Engineer: The target is a plasmid-related protein from Burkholderiales: MSTMEEMLVSRYGVLLTLADCAALLNRSADGLRILLYKDLEISYKLRAAKVKIGKRILFKANELARILDEA

The starting nanobody, numbered sequentially, is: DVQLVESGGGLVQAGGSLRLSCAASGFTDGVNVLYWGRQAPGKGREWVSGIIIGRGNTAYASSVKGRFTISRDNAKNTLYLQMNNLKPEDTALYYCARIELSKSDTLYRYWGQGTQVTVSS

Predicted starting complex, target first:
């Protein structure tokens, strides 16, 4: 587990809500939702980190950490 | 524009302590993670410690855990690294870093010029 992933898990758990991910990226929840559906490199990476459980959109902390580490 | 300026490095004997500072200016909308990295001569960059803005959750590389402490002063926009029980293998250029998701939806990583820490045996 990388240092980045450890921090994210410590704060948010292994899965982040849409609101948590938005806060991490310094965006509104609506802003993040719009970003997810764009045709951009970051959008593809975020969709790959996304998990849908029922009607809820969540994000895997390990994948978010990888995205931030590769910046 | 984001600017990160590290200070507090120097020459210290093994077992000694130093406190590094990172002054952030240009007040930015960025990803809510700040961290310290280091780079020894001829080696790649190594994550040292990070902190989440707000709740203040932290993490440390195994090589520094128990010896180094990261902290942040929100009012002064300053990140700190307290380094205790320093070892020769801690010798490196230390830099602070910030990741920013730009308004054009691109991730950028910023870091300062760094501050040298040299630990003599």

Analyst: All structures and binding effects here are computed predictions, not laboratory measurements.

Engineer: The first mutant has R55S and L101F. Binder Arg55 lies against target Arg11, and Leu101 touches target Arg27.

Analyst: Predicted binding is weaker. Ser55 removes a like-charge pairing and Phe101 adds target Leu25, Leu35 and Ile42, but binder Val31 loses target Leu24, Leu25 and Leu68, which may outweigh those gains.

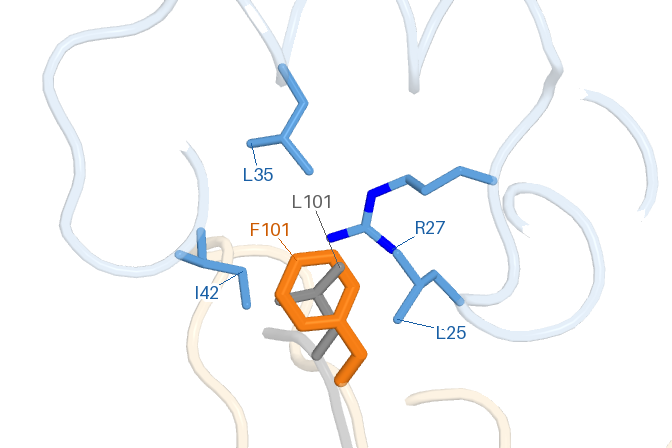
L101F (old side chain gray, new orange) with target Leu25, Arg27, Leu35 and Ile42 (blue). Dashes in these pictures mark polar contacts in a single prediction; the text follows the consensus of the predictions, so the two can differ.

Engineer: What about N57W and L107V? Asn57 in CDR2 hydrogen-bonds to target Ser10; Leu107 in CDR3 contacts target Ile42 and Ala71.

Analyst: Predicted affinity falls sharply. Trp57 rests on target Arg11 without those bonds, and Val107 only grazes the target, perhaps being too short.

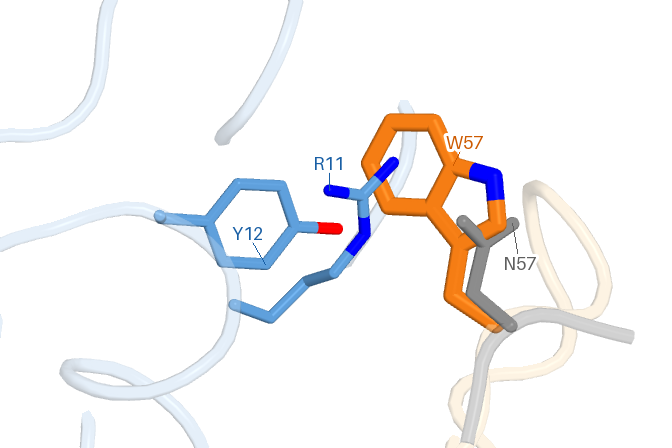
N57W by target Arg11 and Tyr12, with the old binder overlaid on the new pose.

Engineer: And G50Y, A59H and D105W? Gly50 and Ala59 sit by target Met7, while Asp105 forms salt bridges with target Arg27 and Lys38.

Analyst: This is a much poorer predicted binder. Tyr50 engages Met7, but His59 loses its packing and Trp105 cannot form salt bridges. The combined bulk may fit badly.

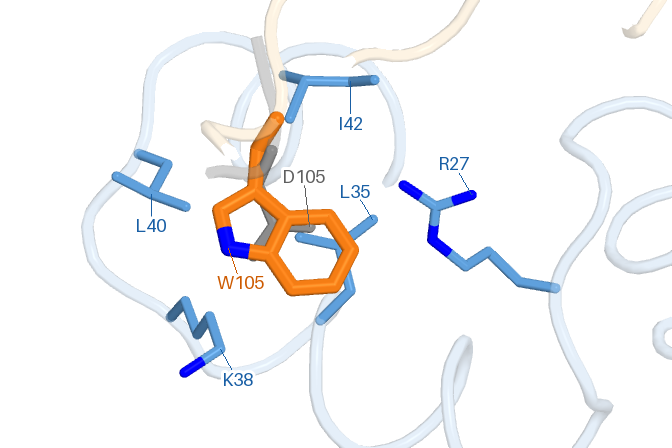
D105W with target Arg27, Leu35, Lys38 and Leu40.

Engineer: Take N32D and R109M. Asn32 hydrogen-bonds to the target backbone at Ala23 and Leu24, and Arg109 at Asp69.

Analyst: Computed binding goes far down. The nanobody shifts, leaving Asp32 brushing target Asn26 and Met109 on target Ala71. Losing both backbone anchors probably matters.

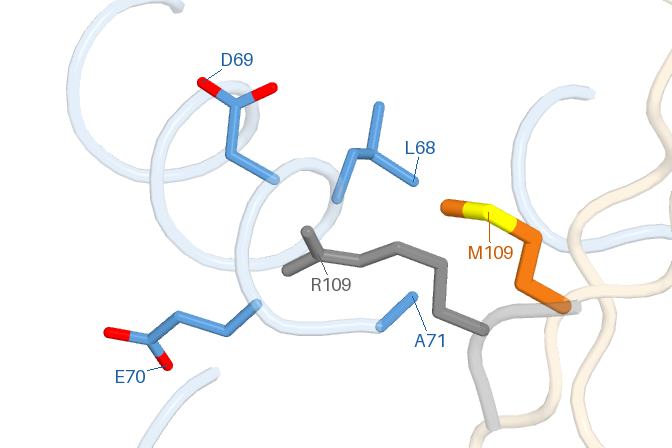
R109M near target Leu68, Asp69 and Ala71.

Engineer: How do S104I and D105E fare? Ser104 skims target Leu40, beside the salt-bridging Asp105.

Analyst: They are predicted to be harmful. Ile104 finds no lasting partner, and Glu105 keeps target Arg27 but loses Lys38, possibly because its longer chain misplaces the charge.

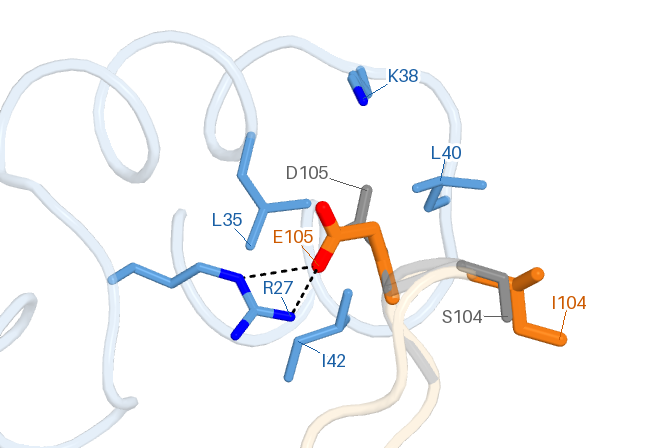
D105E and S104I with target Arg27, Lys38 and Leu40.

Engineer: Now L34M with L101F. Leu34 in CDR1 has no stable target contact; Leu101 touches target Arg27.

Analyst: Predicted binding is stronger, and this becomes the current lead. Phe101 lies against target Leu25, Arg27 and Leu35, and this time binder Val31 keeps its contacts. The ring plausibly suits this largely hydrophobic patch, though Met34, still without a partner, could contribute indirectly.

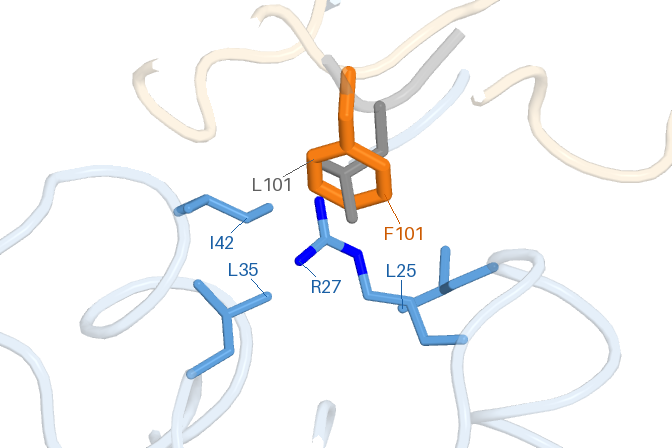
L101F among target Leu25, Arg27, Leu35 and Ile42.

Engineer: On that lead, what about Y35L and N57M? Tyr35 contacts target Met4; Asn57 bonds to target Ser10.

Analyst: Predicted affinity falls steeply. Leu35 scarcely reaches Met4, and Met57 trades hydrogen bonds for packing against target Arg11 and Tyr12. The nanobody moves, perhaps from losing both supports.

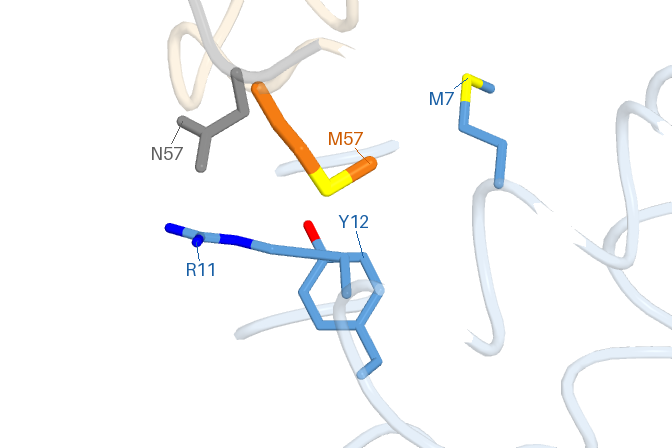
N57M by target Met7, Arg11 and Tyr12, with the old binder overlaid on the new pose.

Engineer: And N57A with L107M? Asn57 holds target Ser10, and Leu107 meets target Ile42.

Analyst: Predicted binding is much weaker. Ala57 cannot bond to Ser10, and Met107 moves to target Leu68 and Ala71. CDR1 also loses contacts, so the cost may be distributed.

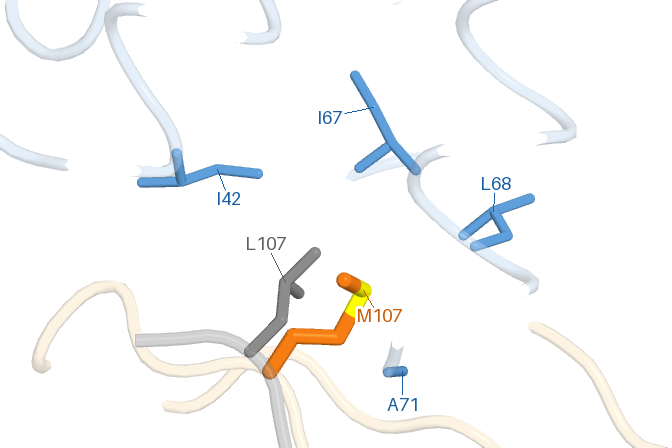
L107M with target Ile42, Ile67, Leu68 and Ala71.

Engineer: N57T and D105G replace the partners of target Ser10 and of target Arg27 and Lys38. What happens?

Analyst: They are predicted to be harmless, leaving the current lead in place. Thr57 lies against target Ser10 and Arg11, while Gly105 makes little contact. Apparently neither the hydrogen bonds nor the salt bridges are indispensable.

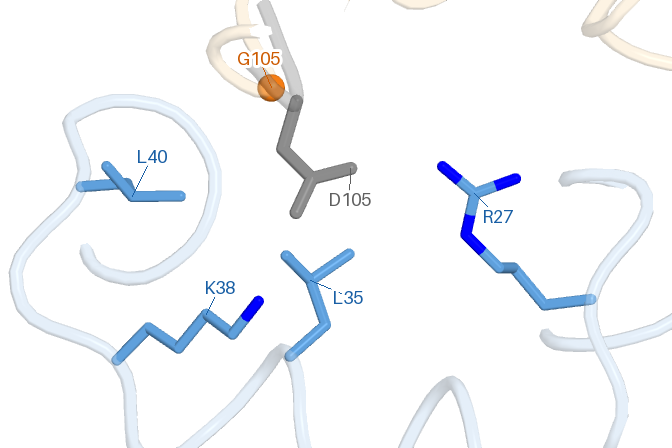
D105G near target Arg27, Leu35, Lys38 and Leu40.

Engineer: Consider Y35T, I52T and D105G. Tyr35 touches target Met4, Ile52 touches target Met7, Leu8 and Arg11, and Asp105 has its salt bridges.

Analyst: Computed binding goes down. Thr35 hardly reaches Met4, Thr52 loses Leu8, and the bridges disappear. Reduced hydrophobic cover of this helix is a likely cause.

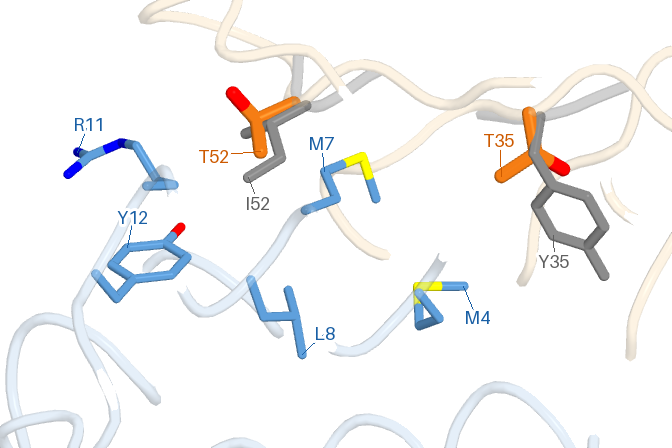
I52T and Y35T with target Met4, Met7, Leu8 and Arg11.

Engineer: What of G30R, Y35V and I51L? Gly30's backbone bonds to target Asn26, Tyr35 meets target Met4, and Ile51 grazes target Met7.

Analyst: They are predicted to be very harmful. No reliable binding arrangement emerges, so contacts cannot explain why.

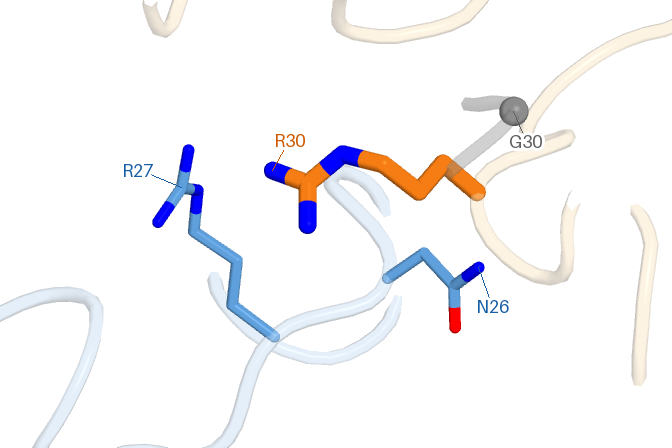
G30R with target Asn26 and Arg27.

Engineer: And T58R with R109E? Thr58 brushes target Met7; Arg109 bonds to the target backbone at Leu68, Asp69 and Ala71.

Analyst: Predicted affinity falls. Arg58 adds little, and Glu109 loses those bonds, probably because a carboxylate cannot donate hydrogen bonds to carbonyls.

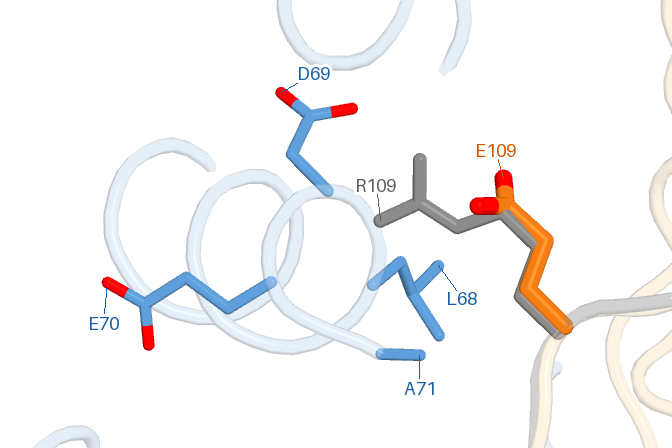
R109E beside target Leu68, Asp69 and Ala71.

Engineer: How about D29G, R55S and I99Y? Asp29 skims target Asn26, Arg55 adjoins target Arg11, and Ile99 in CDR3 contacts target Leu68 and Ala71.

Analyst: Predicted affinity rises, making this the current lead. Tyr99 keeps that packing, reaches target Met4 and hydrogen-bonds to Leu68's backbone. Ser55 may relieve charge repulsion, while Gly29 still only skims Asn26. No single replacement can take the credit.

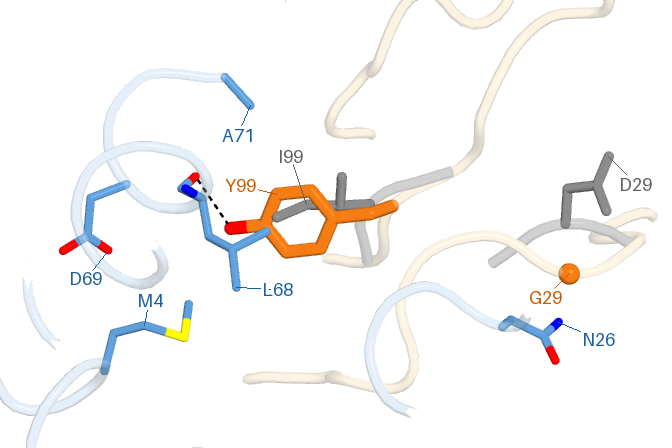
I99Y and D29G with target Met4, Asn26, Leu68 and Ala71.

Engineer: From there, take G50E and F101Q. Gly50 grazes target Met7; Phe101 rests on target Leu25 and Arg27.

Analyst: Computed binding goes down sharply. Glu50 hydrogen-bonds to target Thr3 and Met4, and Gln101 to Arg27. These bonds may not repay placing a charge among methionines and losing the ring.

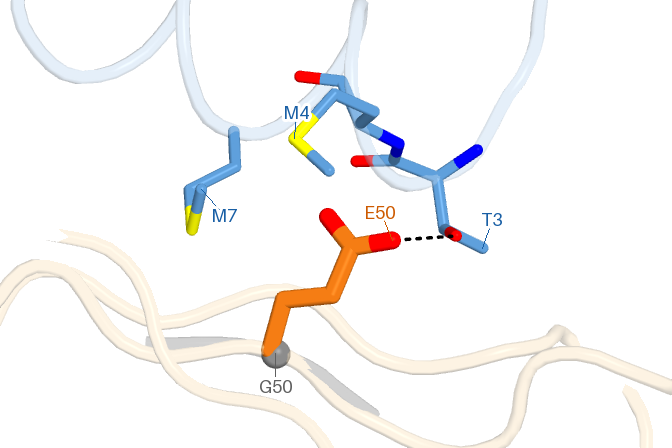
G50E with target Thr3, Met4 and Met7.

Engineer: What about G30D, L107Y and R109K? Gly30 lies near target Leu24 through Asn26, Leu107 touches target Ala71, and Arg109 bonds to target Asp69 and Ala71.

Analyst: This mutant is a far poorer predicted binder. Its placement is too uncertain to suggest a reason.

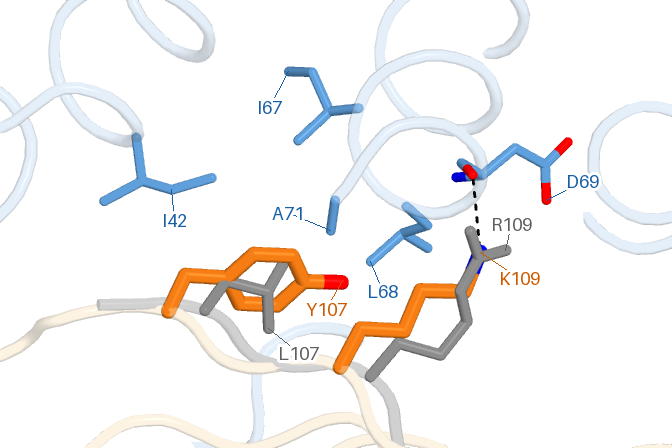
L107Y and R109K with target Ile42, Leu68, Asp69 and Ala71.

Engineer: And G50D with R109Q? Gly50 borders target Met7, and Arg109 holds the target's C-terminal backbone.

Analyst: Predicted binding is weaker. Gln109 preserves the backbone bonds and Asp50 forms a salt bridge with target Arg11, but the nanobody shifts. Binder Val31 loses its three leucine partners, which may be the cost.

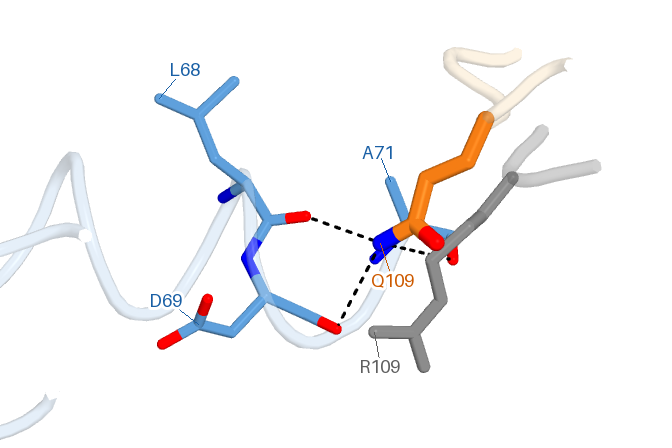
R109Q beside target Leu68, Asp69 and Ala71.

Engineer: How do G50W and F101D fare? Gly50 again skims target Met7, and Phe101 covers target Leu25 and Arg27.

Analyst: Predicted affinity falls greatly. Trp50 packs widely, including against target Met4, Met7 and Tyr12, but the nanobody moves and Asp101 makes little contact. Tryptophan may act as a wedge, while aspartate probably suits Leu25 poorly.

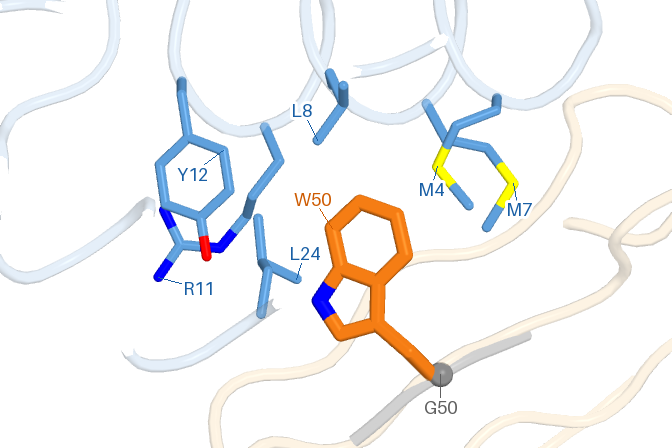
G50W by target Met4, Met7 and Tyr12, with the old binder overlaid on the new pose.

Engineer: Consider Y35L, T58E and A59Y. Tyr35 touches target Met4, while Thr58 and Ala59 lie by target Met7.

Analyst: They are predicted to be harmful. Leu35 contacts both methionines, Tyr59 bonds to target Glu6, and Glu58 has no steady partner. Binder Val33 and Trp47 lose Met4, possibly outweighing the gains.

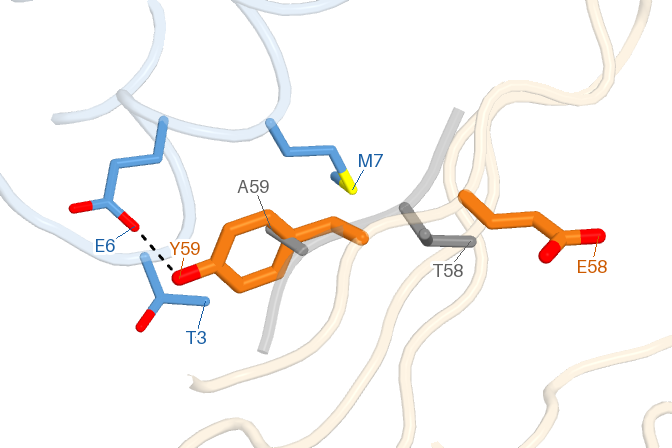
A59Y and T58E with target Thr3, Glu6 and Met7.

Engineer: Which design is best overall?

Analyst: The one carrying D29G, L34M, R55S, I99Y and L101F, a far better predicted binder than the start: DVQLVESGGGLVQAGGSLRLSCAASGFTGGVNVMYWGRQAPGKGREWVSGIIIGSGNTAYASSVKGRFTISRDNAKNTLYLQMNNLKPEDTALYYCARYEFSKSDTLYRYWGQGTQVTVSS

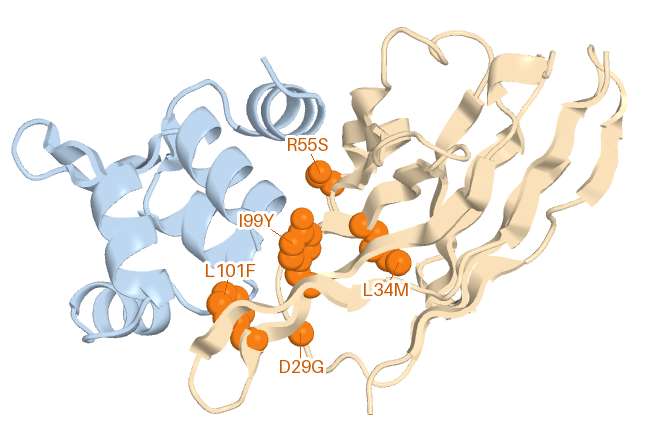
The final complex, target pale blue and binder pale orange, with changed side chains as orange spheres.

Engineer: What does this target want from a binder?

Analyst: The predictions favor hydrophobic cover of target Met4 and Met7 by binder Val33, Tyr35, Trp47 and Ile52, with binder Val31 seated on target Leu24, Leu25 and Leu68. Both improved mutants add a CDR3 aromatic, at 99 or 101, though always with other replacements.

They also favor hydrogen-bond donors at binder 32 and 109 for the target backbone, a small polar residue at 57, and perhaps a neutral 55 beside target Arg11. Binder Asp105 pairs with target Arg27 and Lys38 but appears dispensable.

Combinations that enlarge binder Gly50, shrink Tyr35 or make position 101 polar are consistently disfavored. Avoid gaining contacts at the expense of the existing fit: many poorer predicted binders add interactions while loosening binder Val31.